Designing a minibinder for a Helicobacter fucosyltransferase

The target is a putative alpha-1,2-fucosyltransferase from Helicobacter.

Target sequence: MRIAPKPLYQILQALLPSNRKAHPYKSTITEAKLGEAIPLHSITSDTRVFGYYGNLSYIKGLKEILRRDFTCPLTPANRNLQAQIQATPNATFIHIRRGDYLRLWQYLELGKAYYECAITQVLKALGGGVHFFVFSNDIAWCKQEFLGLLDRDVYAGCSFSFIDNNDESNPTQELMLMRSCQHAITANSTFSWWAAYLIENPHKIVIMPSIHLLDEPDCTINIMPDDWIVLNPTWGNQVC

Starting binder: SRAARIARLETRGALLKRALDIYEENQADMSAEDQKWVQDSMAEILRNLEAASAGLPMSEQYKQNLRDVADFLASQ

Predicted structure:
Amino acid sequence: MRIAPKPLYQILQALLPSNRKAHPYKSTITEAKLGEAIPLHSITSDTRVFGYYGNLSYIKGLKEILRRDFTCPLTPANRNLQAQIQATPNATFIHIRRGDYLRLWQYLELGKAYYECAITQVLKALGGGVHFFVFSNDIAWCKQEFLGLLDRDVYAGCSFSFIDNNDESNPTQELMLMRSCQHAITANSTFSWWAAYLIENPHKIVIMPSIHLLDEPDCTINIMPDDWIVLNPTWGNQVC
Amino acid sequence: SRAARIARLETRGALLKRALDIYEENQADMSAEDQKWVQDSMAEILRNLEAASAGLPMSEQYKQNLRDVADFLASQ
Repeated sequence: MRIAPKPLYQILQALLPSNRKAHPYKSTITEAKLGEAIPLHSITSDTRVFGYYGNLSYIKGLKEILRRDFTCPLTPANRNLQAQIQATPNATFIHIRRGDYLRLWQYLELGKAYYECAITQVLKALGGGVHFFVFSNDIAWCKQEFLGLLDRDVYAGCSFSFIDNNDESNPTQELMLMRSCQHAITANSTFSWWAAYLIENPHKIVIMPSIHLLDEPDCTINIMPDDWIVLNPTWGNQVC
Repeated sequence: SRAARIARLETRGALLKRALDIYEENQADMSAEDQKWVQDSMAEILRNLEAASAGLPMSEQYKQNLRDVADFLASQ
């Protein structure tokens, strides 16, 4: 195979009908982990586990177990940050997943349209300005570029904290902080999906994209809670 | 469901358009064999999306994305 740019090749192979079959993934979360600590690596790295082997009624039965067993001691910096989040009315996390050189979804970045529409939906539901807590695998880019991507009128009256004291090697710390929010804008990431699902606010507003896995687009249908707002990841229009 | 099918097709149309944009940026650095493979692939995907979305209320952006790819392929 001669040099096609890697993103081009990966996009076209994902869109072609040949060579992609549904894989019967075993869910180690469902079978092995119900009485143990959550395997956060499985949550962050393999959305197929939840898409193929879980459904919302089954996952509801797991929710109490996951909330009970999913804990870790926070670092002092993160304990202070959690207190700040818990003291913030309508604290809403935004998860931004930028390119990941290991997976195809790194070439389907959620962009301007998704985040503008997601912010608009949250503000519509909450009636006004919100403080957003931004979490990302590339927080340096987010601090420099994210707000410049967006139309300034969309977030008028809002404020932002960019959470930069954690990295991908410490996912439990970030998940604990994210679930301490009241509302959520998730990325196309199982990690932020679980963070939003475990938020205990019964009136939470959660925005999610309709496609998480490019090569298994039907997996997301199994993890769309009825009361979440689901947006097209490219255009931001509400799907259901 | 119908809504999930529409969302899937919308995303696939956007990805096809993104593939076109990347191809146009890199076409000059690619072999003739790779250029043919890419163009044939885009043409196949375009046909599949047109068939799958026939009669569905697809967005104007989706329609424009598919039209952009079709116009490009016709120009080759």

All structures and binding changes here are computed predictions, and none has been confirmed by measurement.

Step 1. Should I expect R8Y + V38T + N48K to boost the starting design's binding? Result: No, a decline is predicted. Binder R8 on helix 1 only grazes target D218, while on helix 2, V38 packs against target L8 and L12 and N48 brushes target P17. The variant cannot be placed reliably. A polar threonine may suit those leucines poorly, but the three effects cannot be separated. The starting design remains the working design.

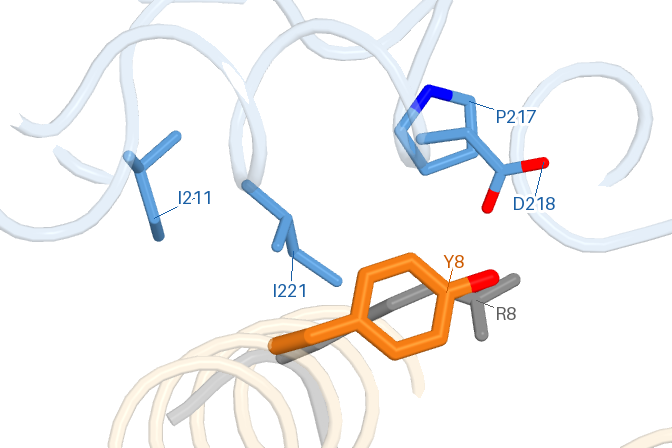
R8Y near target I211, P217, D218 and I221, with the old side chain gray, the new one orange and target residues blue. These views use one predicted model apiece and draw its polar contacts as dashes; the text counts only contacts that most of the models share.

Step 2. How would L15S + I45F change the interaction with the target? Result: It is predicted to weaken it. Binder L15 on helix 1 rests against target L15, L108 and L214, and binder I45 on helix 2 against target L12, L15 and L16. No dependable pose emerges for the variant. Serine may remove needed hydrophobic surface, or phenylalanine may crowd its site. Neither is kept.

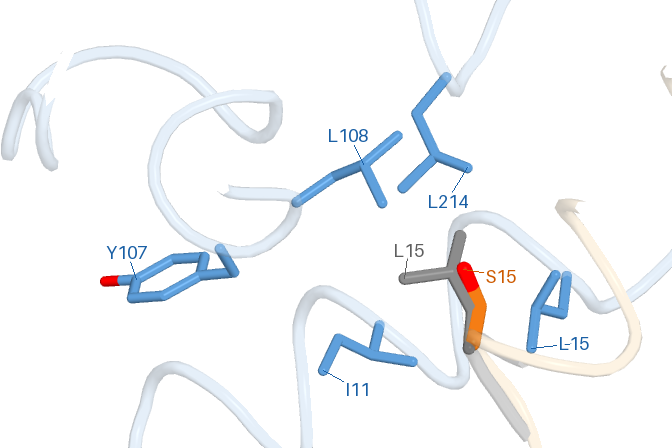
L15S laid onto the earlier pose, with target I11, L15, L108 and L214.

Step 3. Is R12K + L15Y + L16I worth trying? Result: Probably not; binding is predicted to fall. On helix 1, binder R12 hydrogen-bonds to the backbone of target L15, binder L15 sits among target leucines, and binder L16 makes only glancing contact. The variant's placement is uncertain. Tyrosine could be too bulky and polar here, and lysine may not replace arginine's hydrogen bond. All three are dropped.

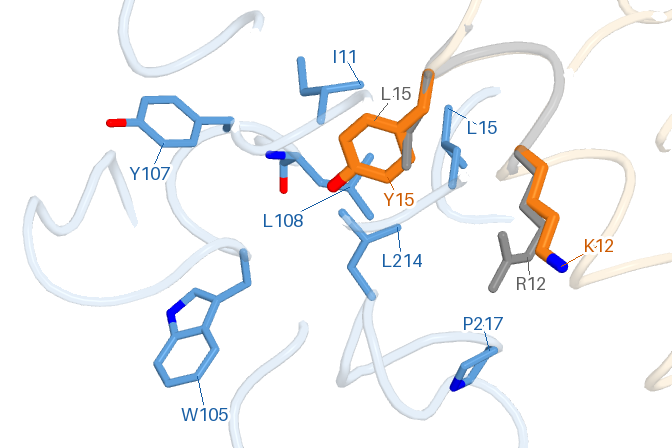
L15Y and R12K laid onto the earlier pose, with target L15, W105, Y107, L108 and L214.

Step 4. How does L15I alter the way the binder recognises the target? Result: Predicted recognition improves. Binder I15 still meets target L15 and L214, but trades L108 for I211 and P217. Binder R8 gains a salt bridge to target D218 and binder R12 reaches target P217, although binder R18, M30 and S41 lose some packing. Isoleucine is as hydrophobic as leucine but branches nearer the backbone, which may seat helix 1 better. L15I enters the working design.

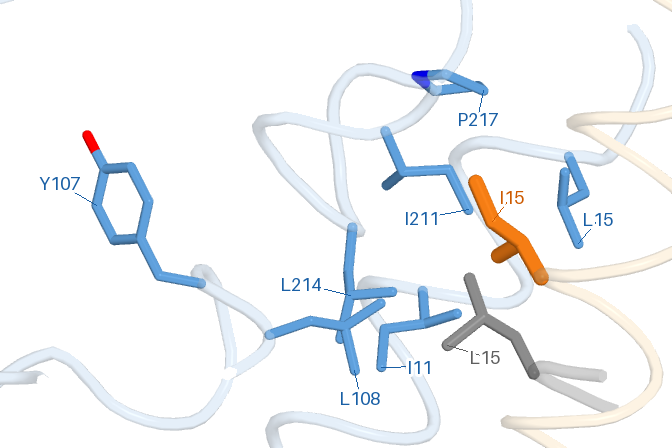
L15I among target L15, L108, I211, L214 and P217.

Step 5. Should I expect A7I + E10D to boost binding? Result: Yes, a boost is predicted. On helix 1, binder A7 touches target C240, whereas I7 reaches the nonpolar side chains of target I221, M224 and V230. Binder E10 lies against target V239, whereas the shorter D10 hydrogen-bonds to target N232. Either change could outweigh the loss of binder R12's hydrogen bond to the target backbone. Both are carried forward.

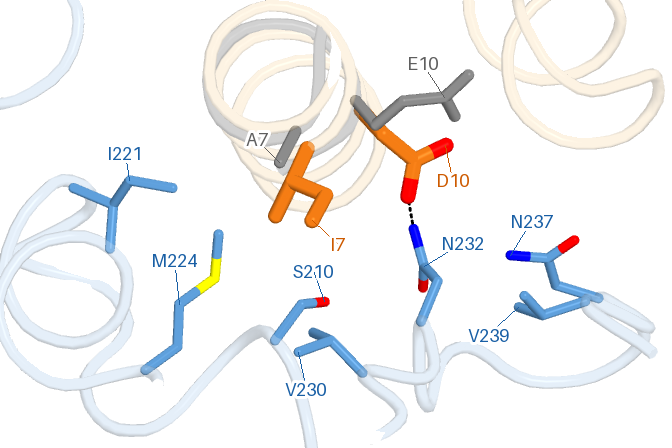
A7I and E10D with target I221, M224, V230, N232 and V239.

Step 6. How would I7E change the interaction with the target? Result: It is predicted to weaken it greatly. Binder I7 nestles against target I221, M224 and V230, and with glutamate there the model finds no convincing pose. Burying a charge among nonpolar side chains is costly, which probably explains the fall. This single mutation argues that position 7 needs to be hydrophobic, and I7 stays.

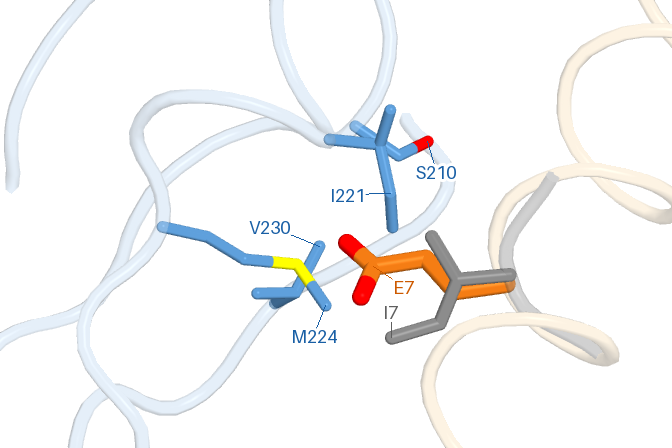
I7E laid onto the earlier pose, with target I221, M224 and V230.

Step 7. Is R8Q worth making? Result: Not for binding; little change is expected. Binder R8's salt bridge to target D218 gives way to a hydrogen bond from Q8, which also packs against target I221. Binder R12 recovers its hydrogen bond to the backbone of target L15. A neutral donor apparently serves about as well as a positive charge here. The working design keeps R8.

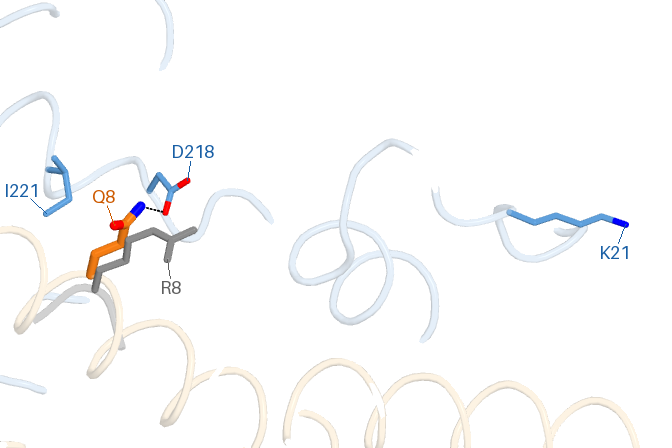
R8Q with target K21, D218 and I221.

Step 8. How does D10N + A19V + D34N alter recognition of the target? Result: Predicted recognition worsens sharply. Binder N10 loses the hold D10 has on target N232. On helix 1, V19 extends alanine's contact with target L12 to L8 and I11, yet binder M42 and I45 lose target L12, perhaps because valine props the surfaces apart. On helix 2, N34 hydrogen-bonds to the backbone of target R2 instead of I3. No single cause is isolated, and none of the three is kept.

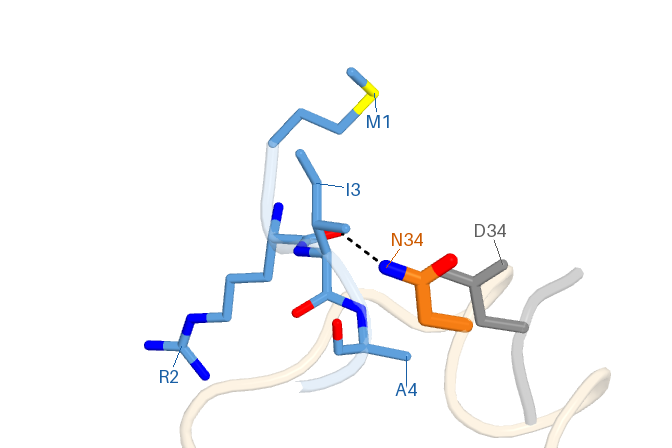
D34N beside target M1, R2, I3 and A4.

Step 9. Should I expect I15G + I45F + S59L to boost binding? Result: No, expect a steep decline in modelled binding. Binder I15 and I45 both press on hydrophobic target surface, while S59, in a loop, just skims target N237. The variant has no trustworthy pose. Glycine removes the side chain and can destabilise a helix, but I45F, also present in step 2, is another suspect. The working design is unchanged.

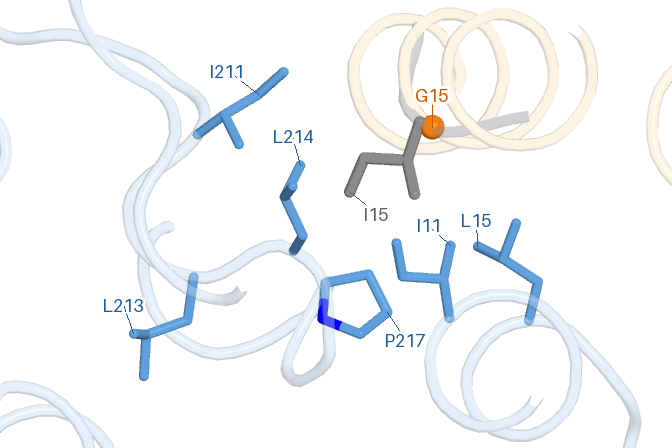
I15G laid onto the earlier pose, with target L15, I211, L214 and P217.

Step 10. How would N26M change the interaction with the target? Result: The prediction is that it would hardly change it. Binder N26 on helix 1 lies against target P5, and methionine does the same without finding a new partner. This spot appears to accept either a polar or a nonpolar side chain. N26 stays.

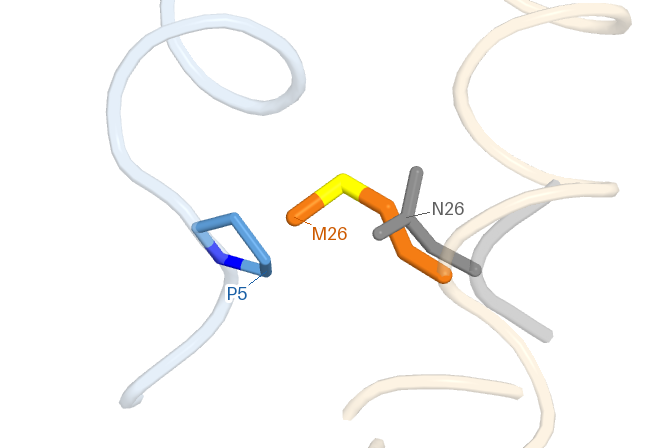
N26M beside target P5.

Step 11. Is L16M + R18Q + A19Y worth trying? Result: Probably not; a large drop in binding is predicted. On helix 1, binder L16 lightly touches target L12 and L15, and binder R18 skirts target L108 and L214. Binder A19 packs directly against target L12. The variant does not settle into a reliable pose. Tyrosine may not fit where alanine does, in line with A19V in step 8, though neither is tested alone. All three are discarded.

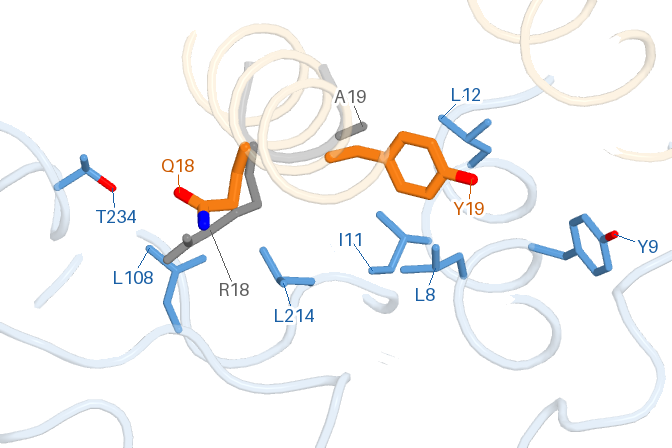
A19Y and R18Q near target L8, I11, L12, L108 and L214.

Step 12. How does I15L + Q61E alter recognition of the target? Result: Predicted recognition worsens. Leucine at binder position 15 trades target I211 and P217 for I11 and W105. Binder R12 regains a backbone hydrogen bond but loses target P217 and a salt bridge to target D218. On helix 3, Q61 touches target N237, whereas E61 meets W235. The decline agrees with step 4's preference for isoleucine, although glutamate may contribute. Neither is kept.

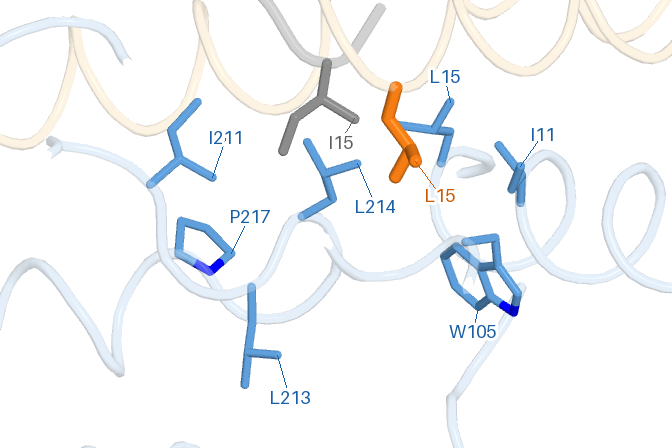
I15L with target I11, L15, W105, I211, L214 and P217.

Step 13. Should I expect I22R + D34H + E44K to boost binding? Result: No, a decline is predicted. On helix 1, binder I22 packs against target L8, but R22 only grazes target I3. Binder H34 loses aspartate's hydrogen bond to the backbone of target I3 and finds no lasting partner. On helix 2, K44 touches target L16 just as E44 does. A new salt bridge from binder D29 to target R2 apparently cannot offset the losses, which include binder D10's hydrogen bond to target N232. The set is dropped.

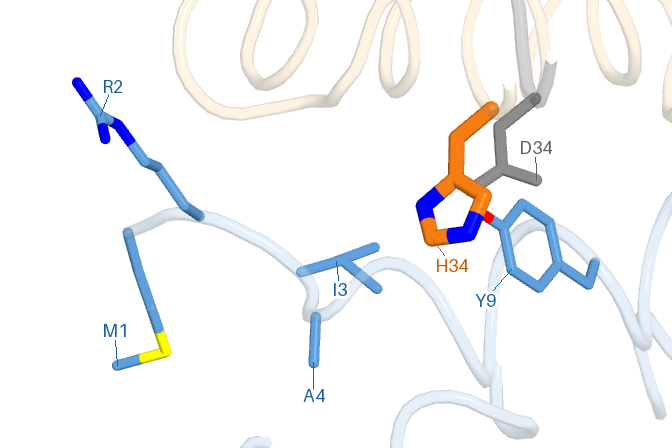
D34H near target R2, I3, A4 and Y9.

Step 14. How would R18I + S41V + Q61R change the interaction with the target? Result: It is predicted to strengthen it. Binder I18, like the arginine it replaces, makes only light contact, now extending to target I211 and T234. On helix 2, V41 adds target L16 to serine's contact with L12, though binder W37 loses target L12. Binder R61 meets target W235 instead of N237. Valine plausibly suits the leucines, and arginine can lie favourably against an aromatic ring, but the credit cannot be divided. All three join the working design.

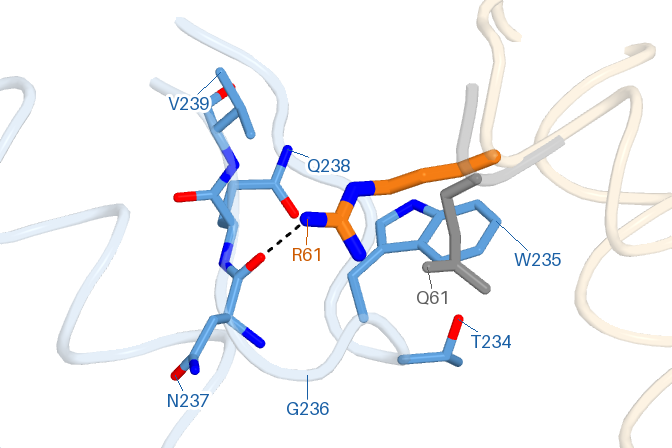
Q61R with target T234, W235, N237 and Q238.

Step 15. Is A4M + I15L + R61M worth trying? Result: Probably not; binding is predicted to fall steeply. On helix 1, M4 packs against target I221 and M224, which alanine only brushes. Binder L15 keeps isoleucine's partners, and binder M61 adds target N232 and Q238 to W235. Binder I7 loses target V230, but the contacts do little to explain so large a drop. None of the three is kept.

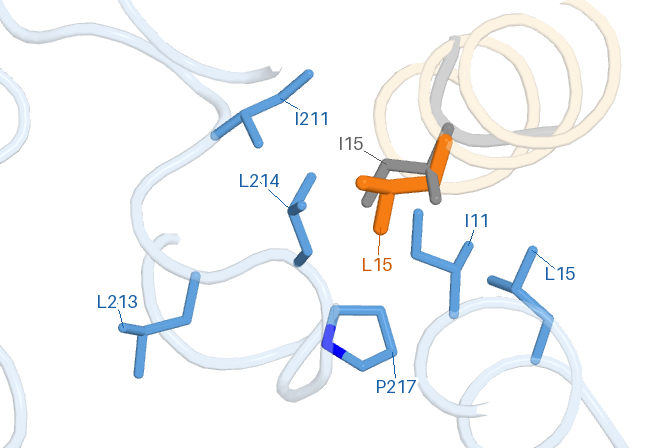
I15L with target L15, I211, L214 and P217.

Step 16. How does R5E + A52G alter recognition of the target? Result: Predicted recognition is essentially unchanged. Neither binder position 5 on helix 1 nor position 52 on helix 2 has a persistent target contact, before or after. That probably explains why a charge reversal and a lost methyl group matter so little, despite some reshuffled contacts elsewhere. The working design stays as it is.

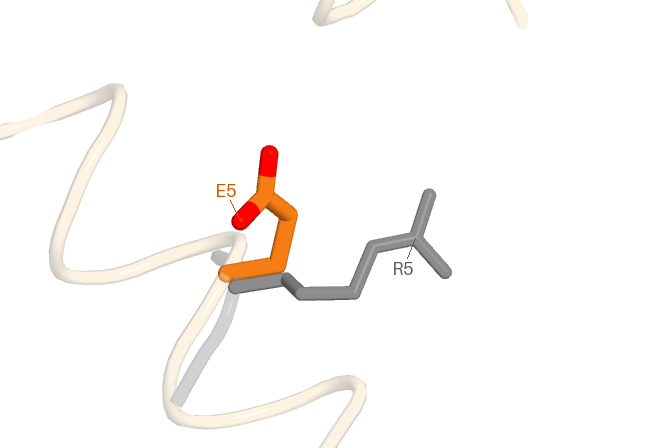
R5E, with no target residue close enough to be drawn.

Step 17. Should I expect W37L + M42K to boost binding? Result: No, a large decline is predicted. On helix 2, binder W37 packs against target Y9 and binder M42 against target L12. The variant's position on the target cannot be pinned down. Leucine gives up a broad aromatic surface and lysine brings a charge to a hydrophobic contact, so either could be responsible. W37 and M42 stay.

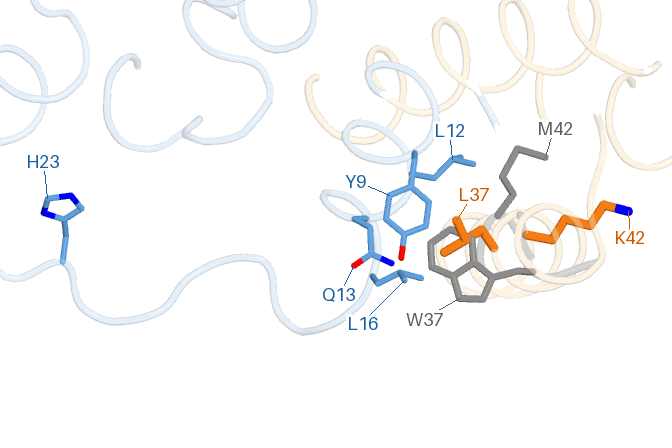
W37L and M42K near target Y9, L12, Q13 and L16.

Step 18. How would Y23L + Y62T change the interaction with the target? Result: It is predicted to weaken it. On helix 1, binder L23 touches target L8 as tyrosine does, and position 62 on helix 3 has no regular target partner either way. Binder I7 loses target V230, but the contacts offer no clear explanation. The tyrosines might support the binder's own fold. Both mutations are dropped.

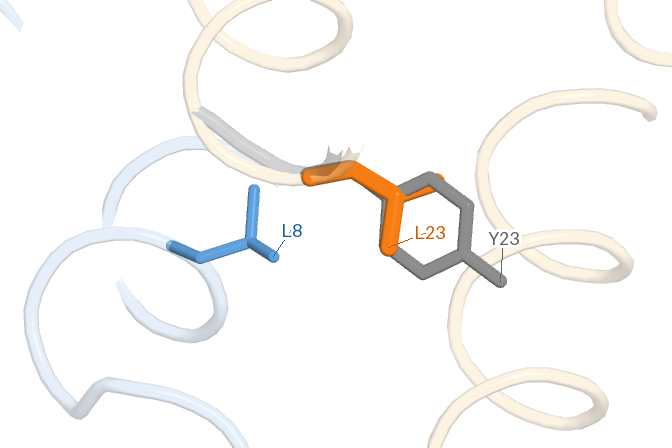
Y23L beside target L8.

The best design overall is the working design from step 14, which carries A7I + E10D + L15I + R18I + S41V + Q61R. It has a confidently modelled interface and is predicted to bind far better than the starting design.

Final binder: SRAARIIRLDTRGAILKIALDIYEENQADMSAEDQKWVQDVMAEILRNLEAASAGLPMSERYKQNLRDVADFLASQ

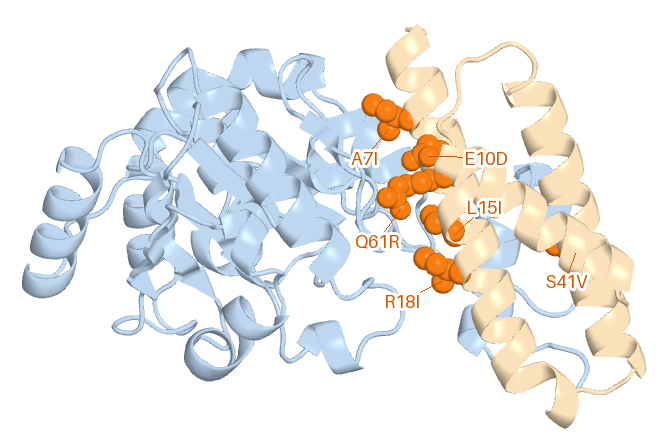
The final complex, with the target pale blue, the binder pale orange and the side chains that differ from the start as orange spheres.

For this target, the predictions favour a largely hydrophobic interface carried by helices 1 and 2. The clearest evidence concerns binder position 15, where isoleucine outdoes leucine and meets target L15, I211, L214 and P217, and position 7, which needs a nonpolar side chain against target I221, M224 and V230. The favoured design also covers target L8, L12 and L16 with binder A19, I22, Y23, V38, V41, M42 and I45, and sets binder W37 against target Y9, though none of these is tested alone.

Around that core, the models favour keeping binder D10 for target N232, D34 for the backbone of target I3, and R61 against target W235, again on evidence from combined mutations. Target D218 pairs with binder R12 and with either arginine or glutamine at position 8. Binder positions 5, 26 and 52 tolerate the changes tried.

Above all, the predictions argue against a negative charge at binder position 7. More tentatively, they discourage tiny or aromatic residues at 15, larger ones at 19, phenylalanine at 45, and polar or charged replacements at 22, 38 and 42.